The target was a STAS domain-containing protein from Cellvibrio.

Target sequence: MKITRKKTKDTTTLSFEGDLTIYHVTESKEELFADHERLTDKIAFDLHNVSEIDTAGVQLLLFAKVFFAKLDKTVFIVKSNEMVDAVLTKLDLTSHFSLES

Starting nanobody binder, numbered sequentially along the chain: QVQLVESGGGLVQAGDSLRLSCAASGLTSIIKNMGWFRQAPGREREFVASINIFGDILYGTDSVKGRFAISRDNAKNTMYLQMNSLKPEDTAVYYCAASKRLFELDNYDYWGQGTQVTVSS

Here is the predicted structure of the unmutated complex.
Amino acid sequence: MKITRKKTKDTTTLSFEGDLTIYHVTESKEELFADHERLTDKIAFDLHNVSEIDTAGVQLLLFAKVFFAKLDKTVFIVKSNEMVDAVLTKLDLTSHFSLES
Amino acid sequence: QVQLVESGGGLVQAGDSLRLSCAASGLTSIIKNMGWFRQAPGREREFVASINIFGDILYGTDSVKGRFAISRDNAKNTMYLQMNSLKPEDTAVYYCAASKRLFELDNYDYWGQGTQVTVSS
């Protein structure tokens, strides 16, 4: 799993590439939370290039949302793919990653 | 095959409101997200707003947020954009777009022909 960052005006986009599964969660967690204090108030997840995702991968995304919410930062998904959509829909978690409330 | 047809554009004065409609037809069951884009002469196409089948909404810029409201009628396969407090800088061709993914920003699968909105001062 590779996570790249692109900062714009008030949003940092985290682009995930590779597998977001139980076998990769530890390395993904380290990369996701590196230098987190320098991130903007809005954190966008680009999941378009995620190759595989399981329940542990979704749990990491939910943990990130809770972690950043304690820092007054909002996590939301800007791009997905059919595989990510299927897992989020199955778990009834799609609306947890919406920016607008 | 999915077809998108925009309507509701026109010429209005600054401060007026308009409501755009986008009717989807064909194999509409594969559509998970619909959005509005706009393109002014000599400028790049700009994301305005999107809504998915679960009602998750995203707005493109702060200048659109609060003035425009996106909505969707799933039974009619129709998306709307309510545009209030229109400004001359809102003048553009407005495009409807649709995606097979729940979340999308810039790579939509299906596009309408566009409807012109012109706001005079």

Every structure and binding outcome below was predicted in silico, not measured.

The first mutant carried L102V in the binder's CDR3, where Leu102 lay against target Asp85 and hydrogen-bonded to it through the backbone. It came out far behind the starting design in the prediction. Valine kept both interactions, but binder Ile57 and Tyr59 lost contact with target Glu100, so the shorter, branched side chain may have shifted how the nanobody sat.

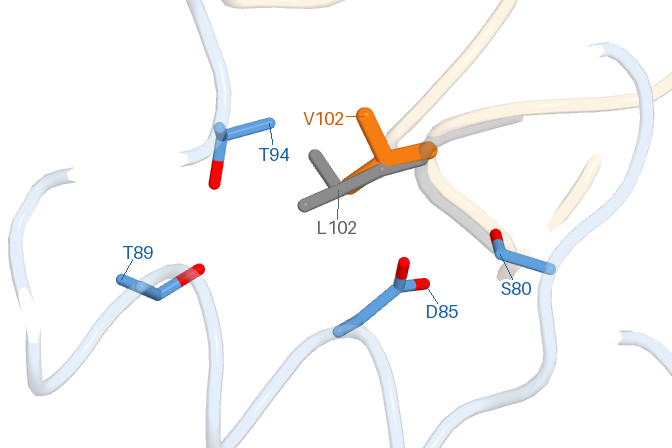
L102V near target Asp85, Thr89 and Thr94, with the old side chain gray, the new one orange and target residues blue. Throughout, dashed lines are the polar contacts of just the one model drawn; the text follows the consensus of the predictions, so the two can differ.

L58I altered a CDR2 leucine that rested on target Leu99. The edit was predicted to impair binding severely. No reliable bound arrangement emerged, and since the two residues are isomers, side-chain shape probably mattered more than hydrophobicity alone.

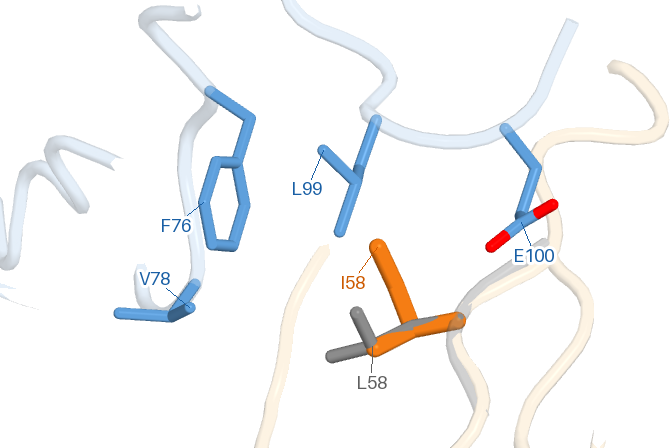
L58I laid onto the earlier pose, near target Phe76 and Leu99.

In CDR3, D106L replaced an aspartate that formed a salt bridge with target Lys79. The mutant fell far behind the incumbent, still the starting design, in the prediction. It could not be placed with confidence, plausibly because leucine offered the lysine no opposite charge.

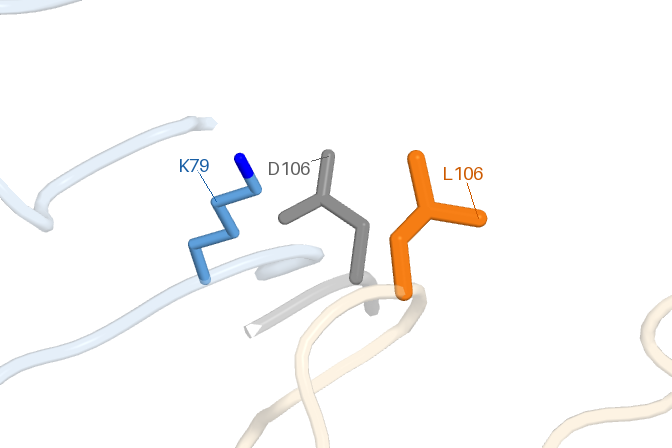
D106L beside target Lys79.

R101H and E104W were made together in CDR3. Binder Arg101 had touched target Ser80 and Asn81, while Glu104 shared a backbone hydrogen bond with target Val78. The pair was predicted to destabilize the complex. Histidine only grazed its neighbors, whereas tryptophan kept the backbone bond and reached target His48 and Lys79. Binder Asp56 and Leu105 also gained hydrogen bonds, to target Thr94 and Val78 respectively. Looser contact at 101 may have outweighed these gains, but the edits were not separated.

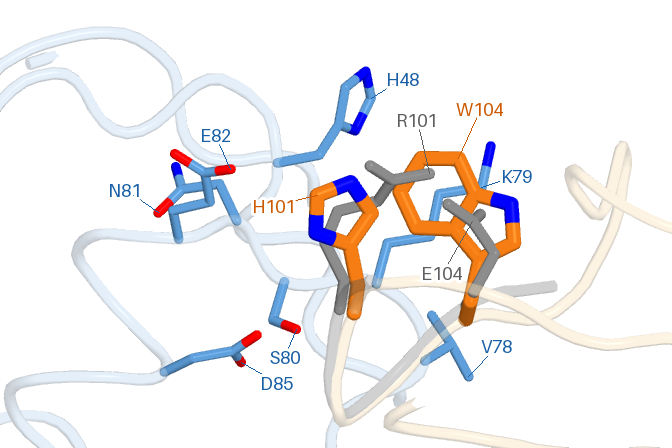
R101H and E104W near target His48, Val78, Lys79, Ser80 and Asn81.

E104Y changed only binder Glu104, the backbone partner of target Val78. It was predicted to impair binding greatly, and the model settled on no dependable complex. Losing an acid near target Lys79 may have contributed, although the larger tryptophan had remained docked in the previous mutant, a difference the contacts did not explain.

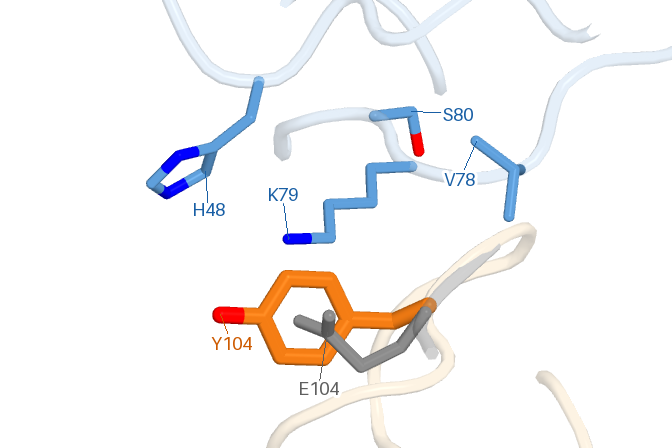
E104Y near target His48, Val78 and Lys79.

The next mutant combined F54Y and I57K in CDR2, where Phe54 contacted target Thr94 and Ile57 contacted target Glu100. It came out ahead in the prediction and became the incumbent. Tyrosine stayed on Thr94, while lysine lay against target Ser101 and made a backbone-to-backbone hydrogen bond with Glu100. A polar residue may have suited this end of the target chain, though neither edit could be credited alone.

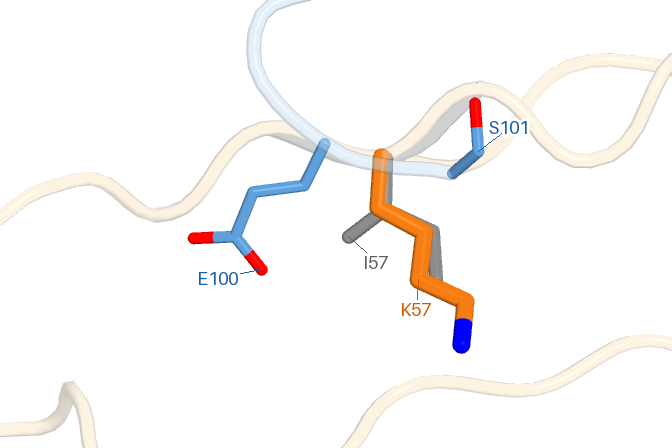
I57K beside target Glu100 and Ser101.

G55A in CDR2 was paired with R101Q. Binder Gly55 had brushed target Glu100 and Ser101, and Arg101 had rested on target Ser80 and Asn81. A large destabilization was predicted. Alanine made no consistent contact, glutamine retained only Asn81, and binder Lys57 lost its hold on target Glu100 and Ser101. Either a less flexible CDR2 or reduced coverage at 101 could have been responsible.

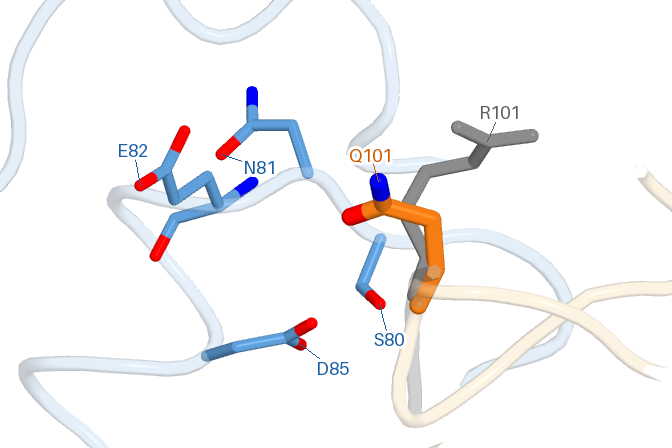
R101Q near target Ser80, Asn81, Glu82 and Asp85.

F103M replaced a CDR3 phenylalanine that nestled against target Ile77, Lys79, Ser80 and Thr94 and hydrogen-bonded to Ser80 through its backbone. The mutant came out far behind in the prediction, with no trustworthy docking. Flexible methionine, though hydrophobic, probably could not fill the site as a rigid, flat ring did.

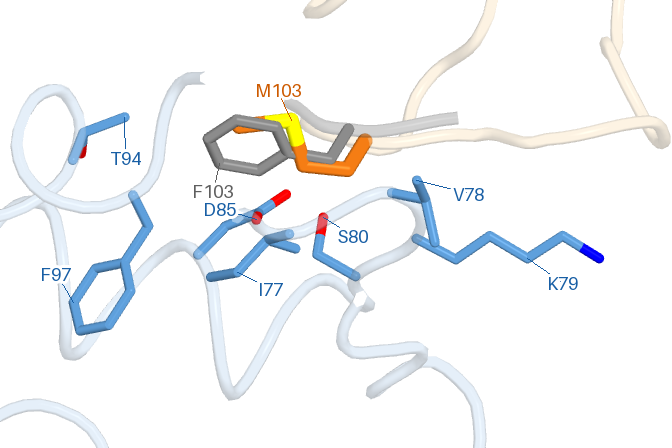
F103M laid onto the earlier pose, among target Ile77, Lys79, Ser80 and Thr94.

R101Y changed the binder arginine lying over target Ser80 and Asn81. It was predicted to improve binding and was carried forward. Tyrosine kept both contacts and added target Glu82, suggesting that a broad ring covered this polar patch better than arginine, even without a positive charge. Elsewhere, binder Asp56 gained contact with target Ser95, and binder Lys65 no longer sat close to the like-charged target Lys42.

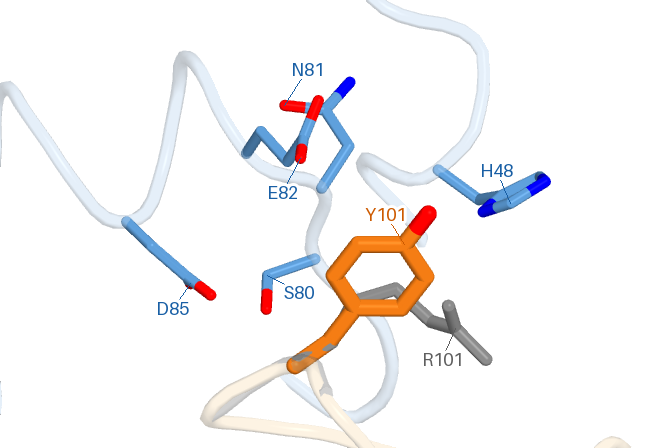
R101Y near target Ser80, Asn81 and Glu82.

L58I was then made in the new incumbent, whose Leu58 touched target Phe76 as well as Leu99. Binding was again predicted to be severely impaired. Isoleucine merely skimmed target Ile77, binder Asp56 lost target Ser95, and binder Lys57 lost its backbone bond to target Glu100. Branching next to the backbone apparently kept the side chain from its hydrophobic partners and unsettled the adjacent loop.

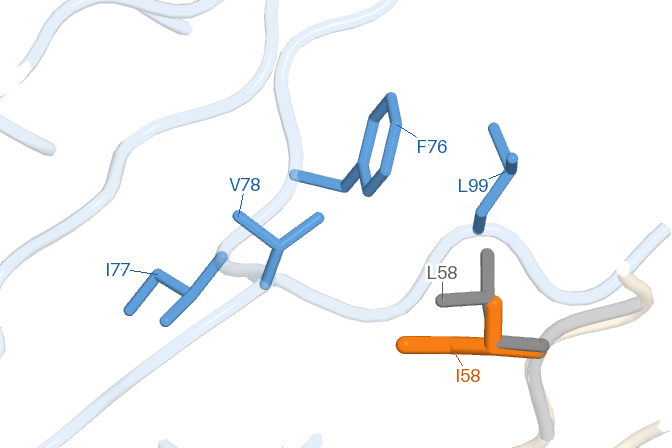
L58I near target Phe76, Ile77 and Leu99.

D56G removed a CDR2 side chain that contacted and hydrogen-bonded to target Ser95 and Ser98. The edit was predicted to stabilize the complex, and this mutant became the incumbent. Glycine only brushed Ser98, but binder Phe103 now reached target Phe97 and binder Glu104 formed a salt bridge with target Lys79. Less bulk or more flexibility in CDR2 may have let CDR3 seat more closely, offsetting the lost hydrogen bonds.

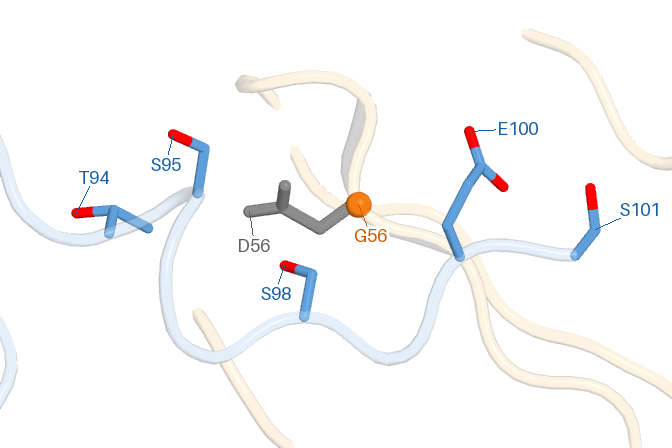
D56G near target Ser95 and Ser98.

Y54W and D106N changed the binder's ring on target Thr94 and its aspartate paired with target Lys79. Together they came out far behind in the prediction, leaving the binding mode uncertain. Loss of the charge was a plausible cause, as with D106L, but the bulkier tryptophan could also have contributed.

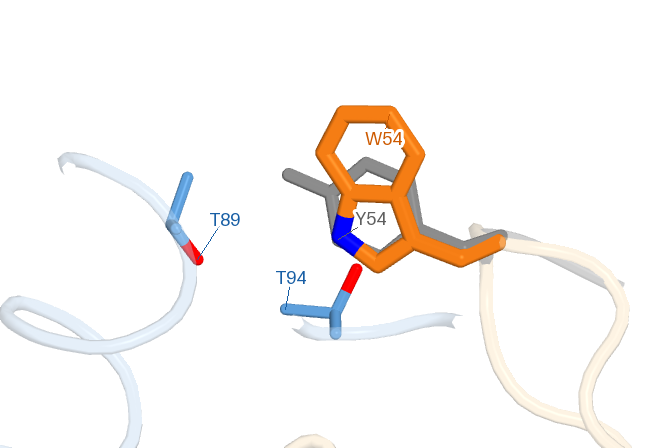
Y54W near target Thr89 and Thr94.

Y54I was combined with L102D, at the binder residues touching target Thr94 and Asp85, respectively. The combination was predicted to destabilize the complex greatly. Isoleucine contacted target Thr94 and Ser95, and binder Asn52 and Phe103 gained contacts with target Ser98. The new aspartate kept the backbone bond and reached Thr94, but brought its negative charge close to Asp85. Repulsion was a likely cost, inseparable here from losing the ring at 54.

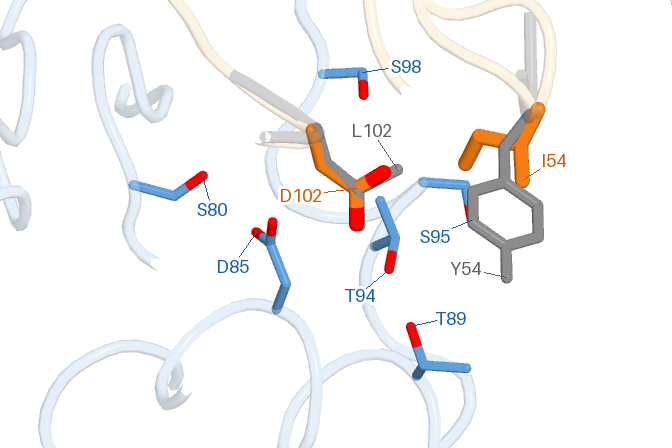
L102D and Y54I near target Asp85, Thr94 and Ser95.

Y101T and L102V altered adjacent CDR3 residues: Tyr101 covered target Ser80, Asn81 and Glu82, and Leu102 met target Asp85. The prediction put this mutant far behind the incumbent. Threonine lost Ser80, while valine kept Asp85 and added target Thr94. The salt bridge from binder Glu104 to target Lys79 disappeared, and binder Lys65 again approached target Lys42. Given the earlier result for L102V alone, valine may have accounted for much of the decline.

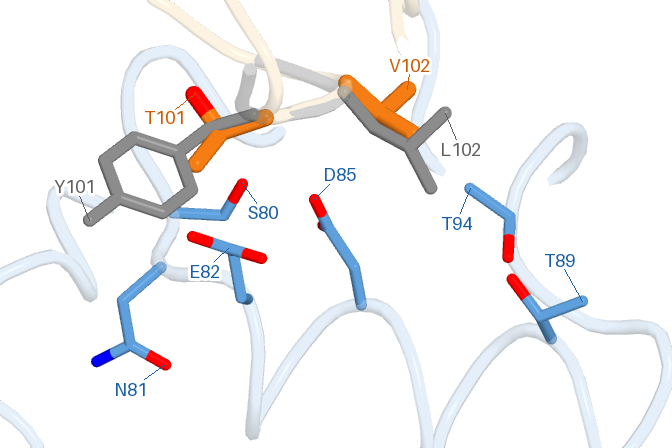
Y101T and L102V near target Ser80, Asn81, Glu82 and Asp85.

F103A and D106F replaced the binder's ring among target Ile77, Lys79, Ser80, Thr94 and Phe97, along with an acidic partner of Lys79. Binding was predicted to be severely impaired, and no credible complex was found. Both positions had been sensitive to single edits, so either loss might have sufficed.

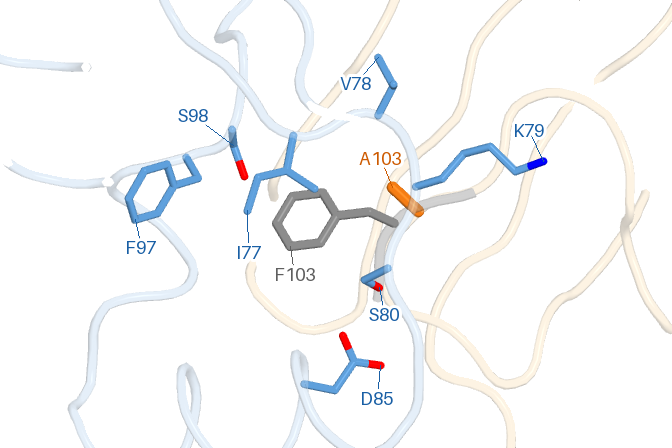
F103A laid onto the earlier pose, near target Ile77, Lys79, Ser80 and Phe97.

F103T changed the same binder ring alone, at its site between target Ile77, Ser80 and Phe97. A large destabilization was predicted, with the nanobody's placement unresolved. Small, polar threonine presumably left this partly hydrophobic site unfilled.

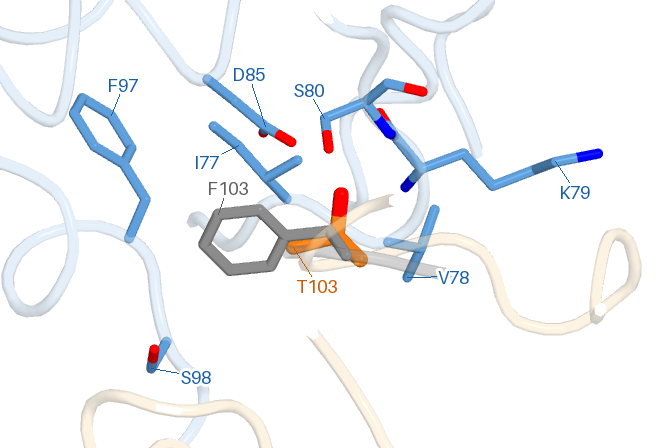
F103T laid onto the earlier pose, near target Ile77, Ser80 and Phe97.

Y54L exchanged the CDR2 tyrosine resting on target Thr94 for an aliphatic residue. It came out behind in the prediction. Leucine still touched Thr94, and binder Leu105 gained contact with target Lys79, but binder Glu104 lost its salt bridge to that lysine. The ring may have helped set the nanobody's orientation.

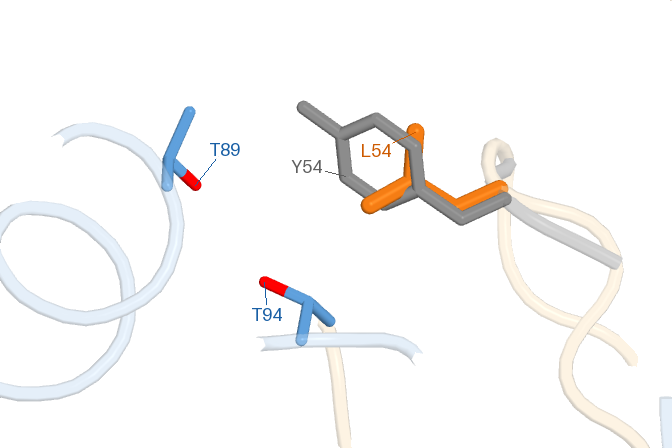
Y54L near target Thr89 and Thr94.

K100I and F103V were combined in CDR3, where Lys100 lightly contacted target Asp85 and Phe103 sat against target Ile77, Phe97 and their neighbors. The mutant was predicted to impair binding greatly and gave no convincing bound structure. This matched every other replacement of Phe103, so the effect of K100I remained unknown.

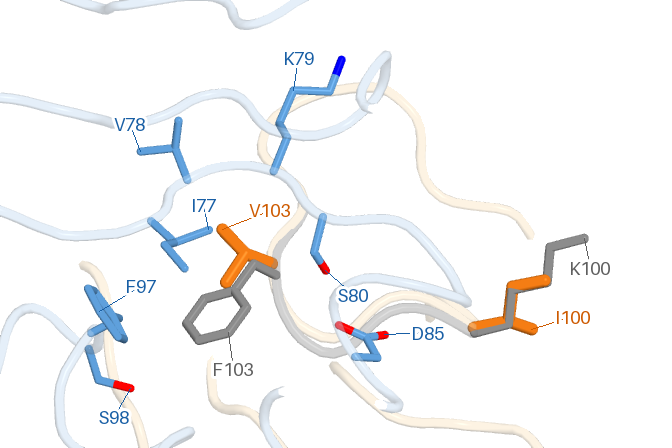
F103V and K100I laid onto the earlier pose, near target Ile77, Asp85 and Phe97.

L105D changed a CDR3 leucine that only skimmed target Val78 and Lys79. It came out far behind in the prediction. Aspartate touched the same residues just as lightly, and binder Glu104 lost its salt bridge with Lys79. Another acid between binder Glu104 and Asp106 may have disturbed the loop through repulsion.

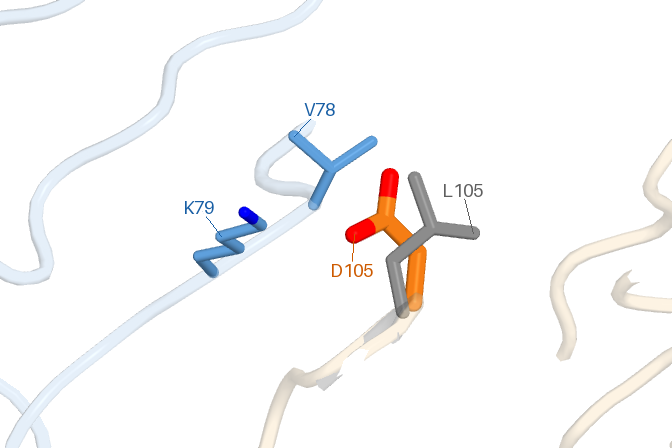
L105D beside target Val78 and Lys79.

The best design was therefore the incumbent carrying F54Y, D56G, I57K and R101Y. It came out far ahead of the starting nanobody in the prediction, with a confidently modeled interface.

Final sequence: QVQLVESGGGLVQAGDSLRLSCAASGLTSIIKNMGWFRQAPGREREFVASINIYGGKLYGTDSVKGRFAISRDNAKNTMYLQMNSLKPEDTAVYYCAASKYLFELDNYDYWGQGTQVTVSS

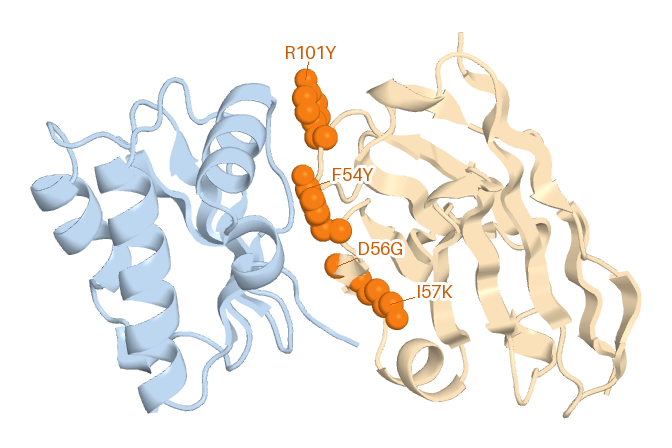
The final complex, with the target pale blue, the binder pale orange and side chains differing from the start as orange spheres.

Against this target, the predictions favored a CDR3 anchored by Phe103, with its ring against target Ile77, Lys79, Ser80, Thr94 and Phe97. Backbone hydrogen bonds from binder positions 102, 103 and 104 to target Asp85, Ser80 and Val78 held the loop alongside. Binder positions 104 and 106 were best acidic, both pairing with target Lys79. Tyrosine was preferred at binder position 101, over target Ser80 to Glu82, and leucine at 102 and 105. In CDR2, the predictions favored leucine at 58 against target Phe76 and Leu99, tyrosine at 54 on target Thr94, and glycine at 56. Lysine at 57, beside target Ser101, was supported only jointly with Tyr54.

The predictions argued against nonaromatic residues at binder position 103, neutralizing 104 or 106, and even the conservative swaps to isoleucine at 58 and valine at 102. They also disfavored leucine at 54, an extra acid at 105 and, less certainly, an acid at 102 facing target Asp85.